Q: An arginine juts from a helix of the target, a metal-sensitive transcriptional repressor from Chloroflexota, and a nanobody gathers several side chains around it. Both chains are numbered sequentially, without an antibody numbering scheme.

Target: MSTGVRPLAPERRDEVLRRLRRIEGQVRGIQRMVAEGRDCRDIVHQIAAIRQALASANSVVLECYAQHCLNDAENCRAETINELIELFKDAC

Starting nanobody: QVQLQESGGGLVQPGGSLRLSCAASGSVSSIQDMGWYRQPPGKQREWVATIFIDGNILYADSVKGRFAISRDNAKNTVYLQMNDLKPEDTAVYYCNAYSRGKESWGQGTQVTVSS

Predicted starting complex, target first:
């Protein structure tokens, strides 16, 4: 890990936790659909929707990291910018 | 695709109770969760409660113990029973649903807690 820990600000942390708790509940809903023998086509669609919700939650985390770089010139060196680019590539 | 209609808002004194309703129509079989958000005057919209298709429920800490979310599957309707209301609960309350990767929102219903 690079020098210095960069945790989410409290309001962003709370937002990410809310999104993750919602996704957890949705996953449990799919577990019930599977146990009840629901049509697999329905289950595939529900899984796809959860992937979109995860991508949206990940965007909140990436925004925090990008803002850290943009708001502090000391943290916006070339190696930091390259790390940010690699994180965006991995998030896709 | 999913349409939501709230009702039940109004003016109530501190310590009072109200019950909000949210009827879902359209493609309701794909709904993964339904819930409530609220927007207090001059503030951002905040989450209140969610009920999932397996019946599990989550509440915001600020309303836990005072609010109860429930669902009537036959009517595709979700309710929010609000007890021991405080002036801080004054807000426009919005119904929300997640279905097929998309959130749906109702029009909102005003709740005012004032002495």
């Amino acid at each position: 890990m690079s020098t210095g820990v960069r945790p989410l600000a409290p309001e962003r942390r709370d937002e990410v936790l809310r999104r993750l708790r919602r996704i957890e509940g949705q996953v449990r809903g799919i577990q019930r659909m599977v146990a009840e023998g629901r049509d697999c086509r329905d289950i595939v669609h529900q899984i796809a929707a959860i992937r979109q919700a995860l991508a949206s939650a990940n965007s909140v985390v990436l925004e925090c990291y990008a803002q850290h770089c943009l708001n502090d010139a000391e943290n916006c060196r070339a190696e930091t910018i390259n790390e940010l680019i690699e994180l965006f590539k991995d998030a896709c | 695709q999913v349409q939501l209609q709230e009702s039940g808002g109004g003016l109530v004194q501190p310590g009072g109770s109200l019950r909000l309703s949210c009827a879902a129509s359209g493609s309701v079989s794909s709904i993964q969760d339904m819930g409530w958000y609220r927007q207090p005057p001059g503030k951002q919209r905040e989450w209140v409660a969610t009920i999932f298709i397996d019946g599990n429920i989550l509440y915001a800490d600020s309303v836990k113990g005072r609010f109860a979310i429930s669902r009537d599957n036959a009517k595709n309707t979700v309710y929010l029973q609000m007890n021991d209301l405080k002036p801080e609960d004054t807000a426009v309350y919005y119904c929300n649903a997640y279905s097929r990767g998309k959130e749906s929102w109702g029009q909102g219903t005003q709740v005012t807690v004032s002495s």

What kind of evidence describes this pair?

A: All the structures and binding effects here are predicted, not measured. Each trial is compared with the parent, the best design up to that point.

Q: The first trial combines Asp33Phe in the binder's CDR1, Phe52Leu in CDR2 and Gly101Arg in CDR3. Asp33 forms a salt bridge with that arginine, the target's Arg22, and a hydrogen bond with its Gln26. Phe52 rests on the target's Arg22, Gly25 and Gln26, while Gly101 grazes its Ala49 and Gln52. How well is this variant predicted to bind?

A: Probably less well than before, with no reliable pose. Losing an acid and adding a base plausibly suits this arginine-rich surface poorly, though the three changes cannot be separated.

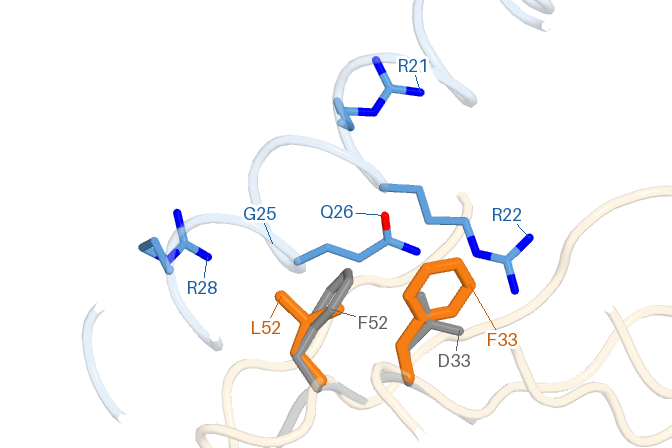
Phe52Leu and Asp33Phe, overlaid on the parent's pose near the target's Arg22, Gly25 and Gln26, with old side chains gray, new ones orange and target residues blue. Throughout, dashed lines are the polar contacts of just the one model drawn; some don't hold up in repeat predictions, and the text doesn't count them.

Q: Ile53 in CDR2 lies against the target's Gly29 and Met33. Tyr98 in CDR3 contacts the target's Gln26 and Ala49, hydrogen-bonding to the latter's backbone. True or false: Ile53Phe with Tyr98Trp would favor binding in the model.

A: False; the pair is predicted to disfavor it. No dependable pose emerges, and either larger side chain might be hard to accommodate.

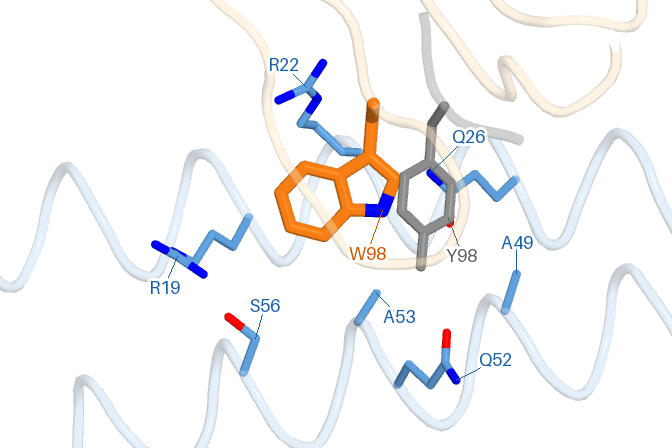
Tyr98Trp near the target's Arg22, Gln26 and Ala49.

Q: Asp33Gln and Tyr98Phe alter the binder's partners for the target's Arg22 and Ala49, respectively. Do they weaken predicted binding?

A: Yes, they do, and the pose is uncertain. Glutamine lacks the charge for a salt bridge and phenylalanine lacks a hydroxyl, so either loss could matter.

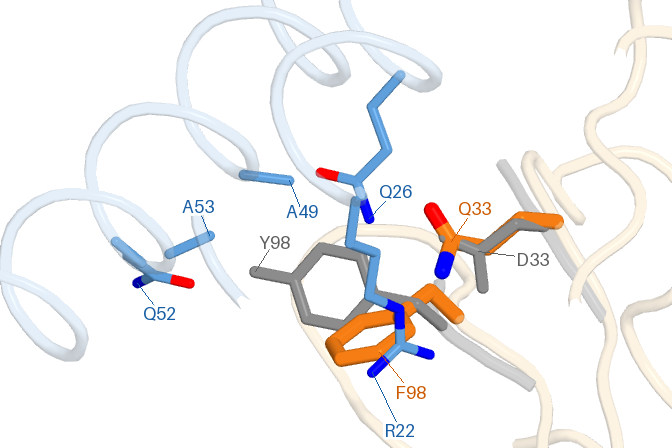
Tyr98Phe and Asp33Gln, overlaid on the parent's pose near the target's Arg22, Gln26 and Ala49.

Q: Asp54 in CDR2 has a salt bridge with the target's Arg28 and a backbone hydrogen bond to its Arg32. After Asp54Asn, together with Tyr98Phe and Gly101Arg near the target's Ala49, what is expected of binding?

A: It is probably poorer than before, with no convincing placement. The binder becomes more positive, which may be unwelcome among these arginines, but no single change can be blamed.

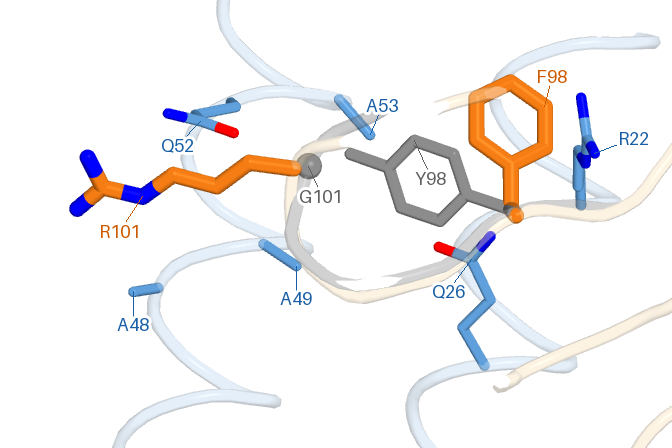
Tyr98Phe and Gly101Arg, overlaid on the parent's pose near the target's Gln26, Ala49 and Gln52.

Q: The binder's Phe52 covers the target's Arg22, Gly25 and Gln26. True or false: Phe52Tyr alone would improve predicted binding.

A: False; it is predicted to hurt, leaving no trustworthy pose. Gly25 has no side chain, so a ring can lie close to the helix, perhaps too snugly to admit an extra hydroxyl.

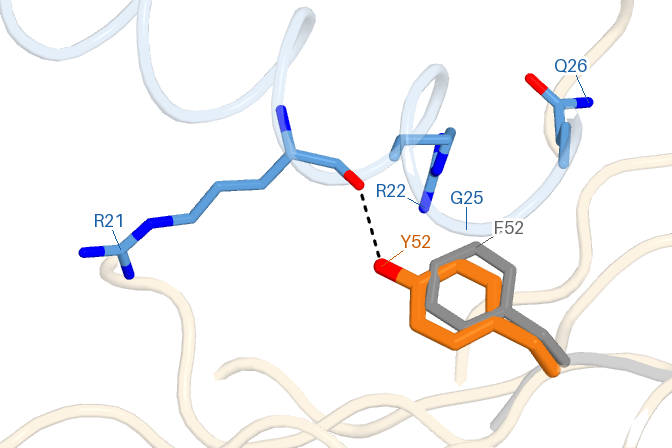
Phe52Tyr near the target's Arg22, Gly25 and Gln26.

Q: Asp33Asn replaces the acid facing the target's Arg22 and Gln26, and Gly101Glu adds one beside its Ala49 and Gln52. Does this weaken computed binding?

A: Yes, and the model settles on no firm pose. Net charge is preserved, suggesting that the acid's location matters, or that position 101 has little room.

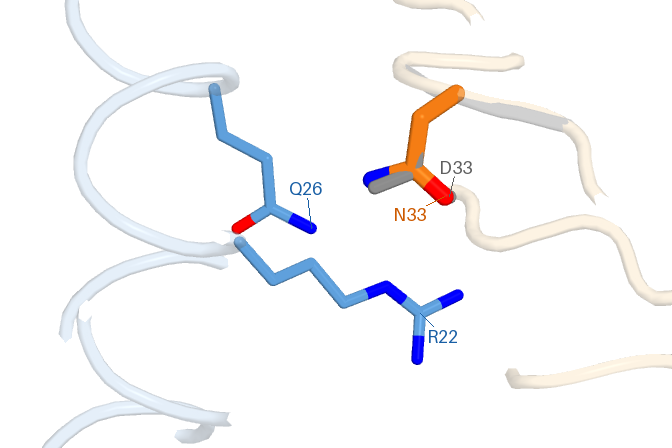
Asp33Asn, overlaid on the parent's pose near the target's Arg22 and Gln26.

Q: Tyr98Glu replaces the ring lying on the target's Gln26 and Ala49. How well should the binder do with this change alone?

A: It is predicted to bind less well, without a credible pose. In this parent, an acid apparently does not make up for the tyrosine's packing and hydrogen bond.

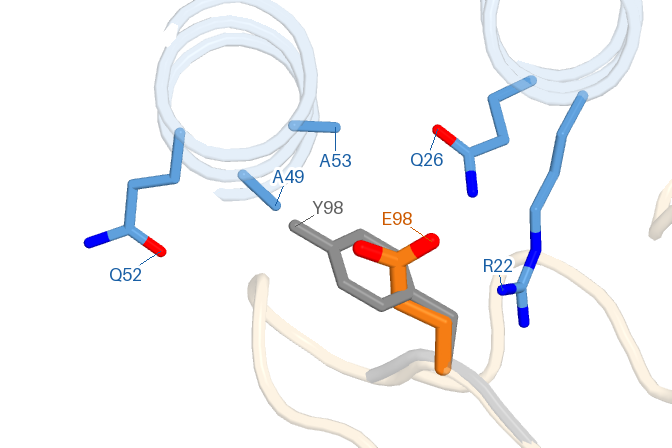
Tyr98Glu, overlaid on the parent's pose near the target's Arg22, Gln26 and Ala49.

Q: Now Gln32Ser, Asp54Gly and Tyr98Glu come together. Gln32 in CDR1 hydrogen-bonds to the side chain and backbone of the target's Gln46. Asp54 engages the target's Arg28 and Arg32, and Tyr98 its Gln26 and Ala49. True or false: the combination would favor binding in the model.

A: True, by a large margin, and it becomes the parent. Ser32 keeps a hydrogen bond to the target's Gln46 and packs against its Gln26. Glu98 lies along the target's Arg22 and also hydrogen-bonds to Gln26. Gly54 makes only glancing contact, but nearby Asn56 gains a hydrogen bond to the target's Gly25 backbone and contact with its Arg32. The binder's framework Trp47 leaves the target's Arg18.

Since Tyr98Glu alone is unfavorable, context matters. The smaller residues at 32 and 54 may let the loops settle differently, though neither is tested alone.

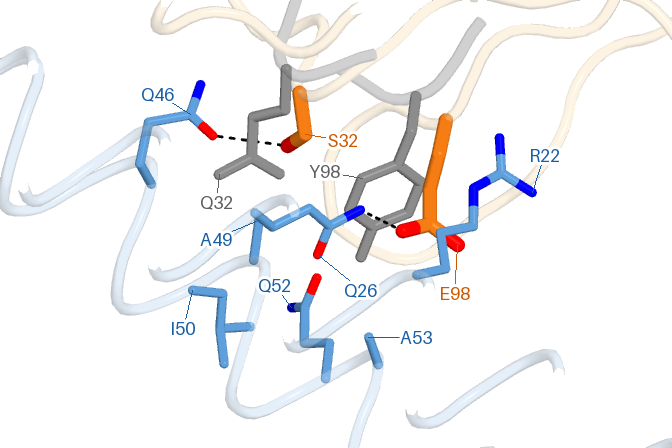
Tyr98Glu and Gln32Ser near the target's Arg22, Gln26 and Gln46.

Q: The binder's Ser32 touches the target's Gln26 and Gln46, while Asn56 contacts its Gly25, Arg28 and Arg32. Do Ser32Tyr and Asn56Glu weaken predicted binding?

A: Yes, severely, with no reliable pose. Tyrosine may crowd the glutamines, and glutamate's side chain cannot donate a hydrogen bond to the backbone as asparagine's can. An acid near arginines is evidently no guarantee.

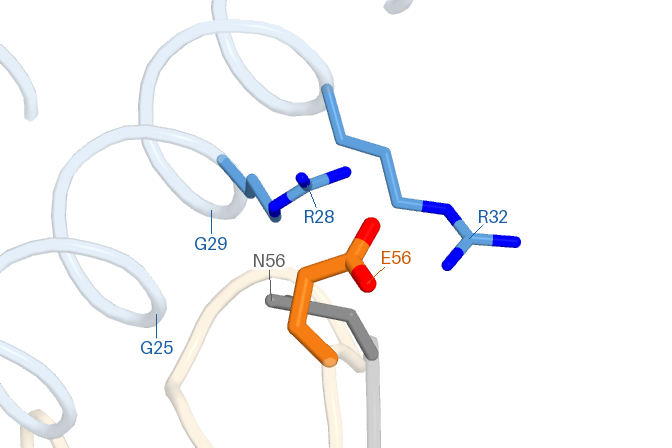
Asn56Glu near the target's Gly25, Arg28 and Arg32.

Q: The binder's Ile53 now only brushes the target's Met33, Arg38 and Gln46, and Glu103 in CDR3 pairs with its Arg22. After Ile53Tyr and Glu103Asp, how is binding expected to compare?

A: Probably about the same, so the parent stays. Tyr53 packs against the target's Met33 and Gln46, and Asp103 keeps the salt bridge, but Asn56 loses contact with the target's Arg28. Small gains and losses may cancel.

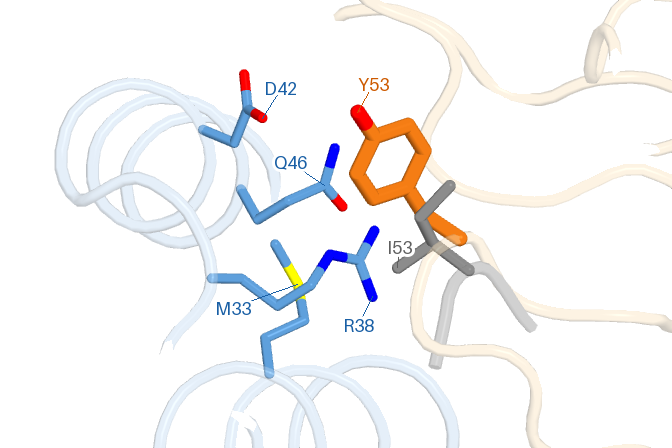
Ile53Tyr near the target's Met33, Arg38 and Gln46.

Q: Ser30 in CDR1 skims the target's Gln46, and Asn56 bonds to its Gly25 backbone. True or false: Ser30Asp with Asn56Gly would help predicted binding.

A: False; the prediction is much worse, and the pose is unresolved. Both replacements of Asn56 give up its amide, which suggests that group matters, although each comes with a second change.

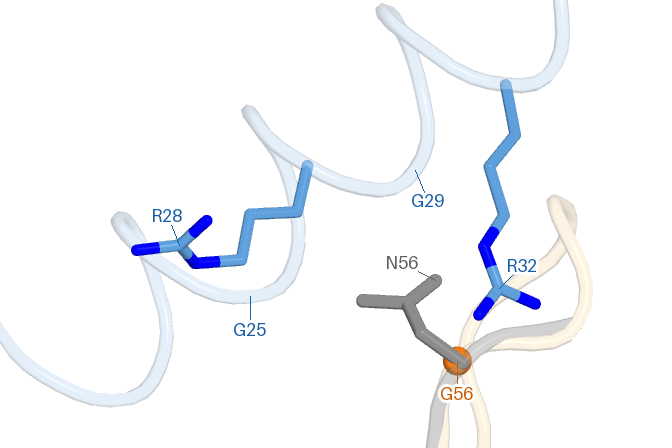
Asn56Gly, overlaid on the parent's pose near the target's Gly25, Arg28 and Arg32.

Q: In CDR3, Ser99 has no lasting target contact, and Arg100 just reaches the target's Ala49 and Gln52. Do Ser99Thr and Arg100Met weaken computed binding?

A: No, they strengthen it in the model, and both carry forward. Met100 rests on the target's Ala48 and Ala49, and Glu103 gains a salt bridge with its Arg18. Methionine plausibly suits the small nonpolar patch and removes a positive charge. Thr99 still makes no steady contact, but could contribute indirectly.

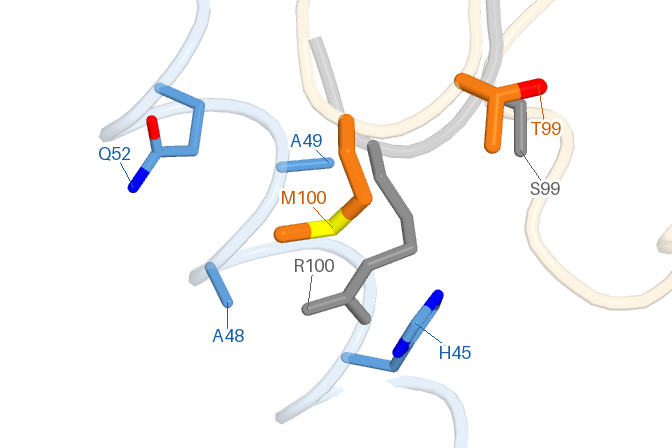
Arg100Met and Ser99Thr near the target's Ala48, Ala49 and Gln52.

Q: Leu58 in CDR2 touches the target's Arg21 in the starting design but has no steady partner in this parent. After Leu58Asp, how well is the binder predicted to bind?

A: Probably better than before, and this becomes the parent. Asp58 forms a salt bridge with the target's Arg28, while framework Tyr37 gains contact with its Arg18. The likely benefit is an acidic partner for Arg28, which loses one with Asp54Gly.

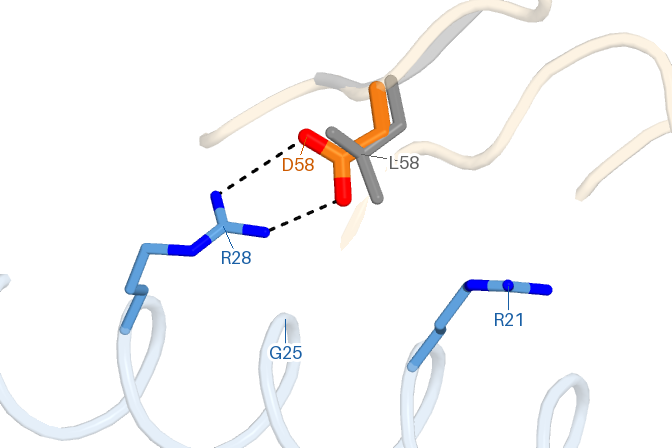
Leu58Asp near the target's Arg21, Gly25 and Arg28.

Q: The binder's Phe52 still lies on the target's Arg22, Gly25 and Gln26. True or false: Phe52Leu by itself would favor predicted binding.

A: False; it is strongly disfavored, with no dependable pose. Leucine is hydrophobic but not flat. Taken with the tyrosine result, this suggests a spot that fits a plain aromatic ring.

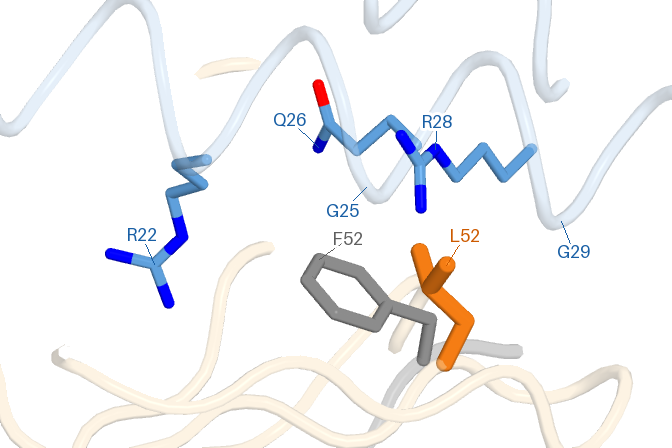
Phe52Leu near the target's Arg22, Gly25 and Gln26.

Q: The binder's Asp33 engages the target's Arg22 and Gln26, and Gly101 lightly touches its Ala49, Gln52, Ala53 and Ser56. Do Asp33Glu and Gly101Ile weaken modelled binding?

A: Yes, greatly, and no clear pose remains. The charge is retained, so the longer acid may be misplaced, or isoleucine may crowd the helix.

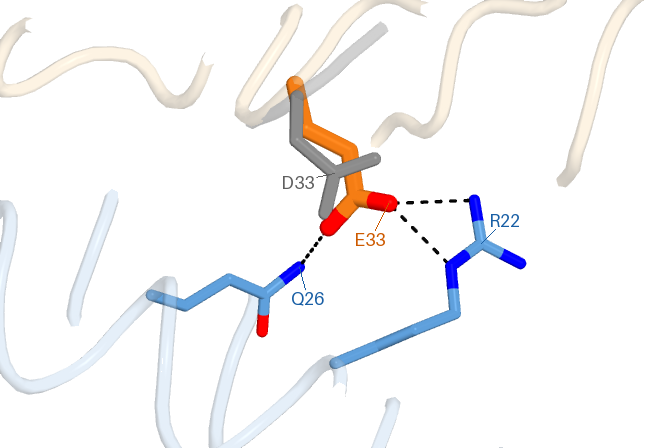
Asp33Glu near the target's Arg22 and Gln26.

Q: The binder's Gly54 grazes the target around Gly29, Arg32 and Met33, Asp58 pairs with its Arg28, and Gly101 lies near its Ala49. After Gly54Val, Asp58Asn and Gly101Tyr, what is the prediction for binding?

A: Probably far weaker than before, with no convincing pose. Neutralizing Asp58 forfeits a salt bridge, and replacing the glycines adds bulk and restricts the backbone. Any of these could be responsible.

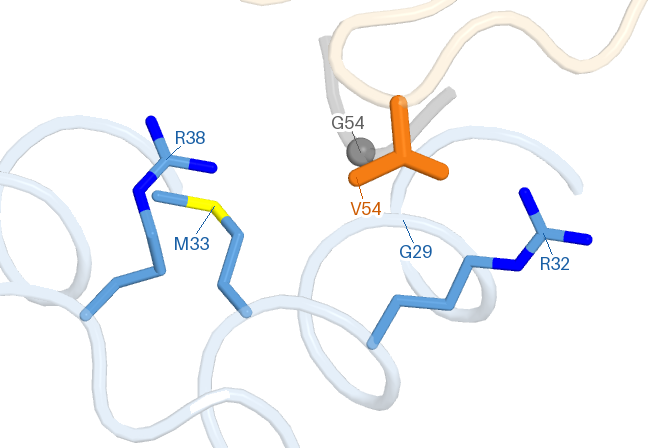
Gly54Val near the target's Gly29, Arg32 and Met33.

Q: Which design comes out best overall?

A: The one carrying Gln32Ser, Asp54Gly, Leu58Asp, Tyr98Glu, Ser99Thr and Arg100Met. It is predicted to bind far better than the start, with moderate confidence in its interface.

Final nanobody: QVQLQESGGGLVQPGGSLRLSCAASGSVSSISDMGWYRQPPGKQREWVATIFIGGNIDYADSVKGRFAISRDNAKNTVYLQMNDLKPEDTAVYYCNAETMGKESWGQGTQVTVSS

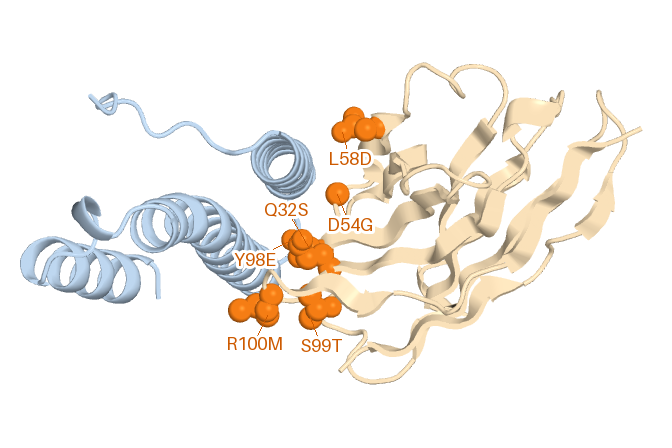
The final complex, with the target pale blue, the binder pale orange and the changed side chains as orange spheres.

Q: What does this target want from a binder?

A: The predictions favor well-placed acids facing its arginines. In the final model, the binder's Asp33, Glu98 and Glu103 all form salt bridges with the target's Arg22, and Asn96 adds a hydrogen bond. Glu103 also reaches the target's Arg18, as does Tyr37, though the acid sits close to the target's like-charged Glu15. Asp58 pairs with the target's Arg28.

Around these charges, the predictions favor phenylalanine at binder position 52, an amide at 56 for the target's Gly25 backbone, and methionine at 100 over its alanines. Glutamate at 98 is favored in the company of serine at 32 and glycine at 54. Positions 53 and 103 appear to allow some variation.

The clearest thing to avoid is replacing Phe52. The predictions also discourage altering Asp33 or Asn56 and adding a side chain at Gly101, although that evidence comes only from combined changes.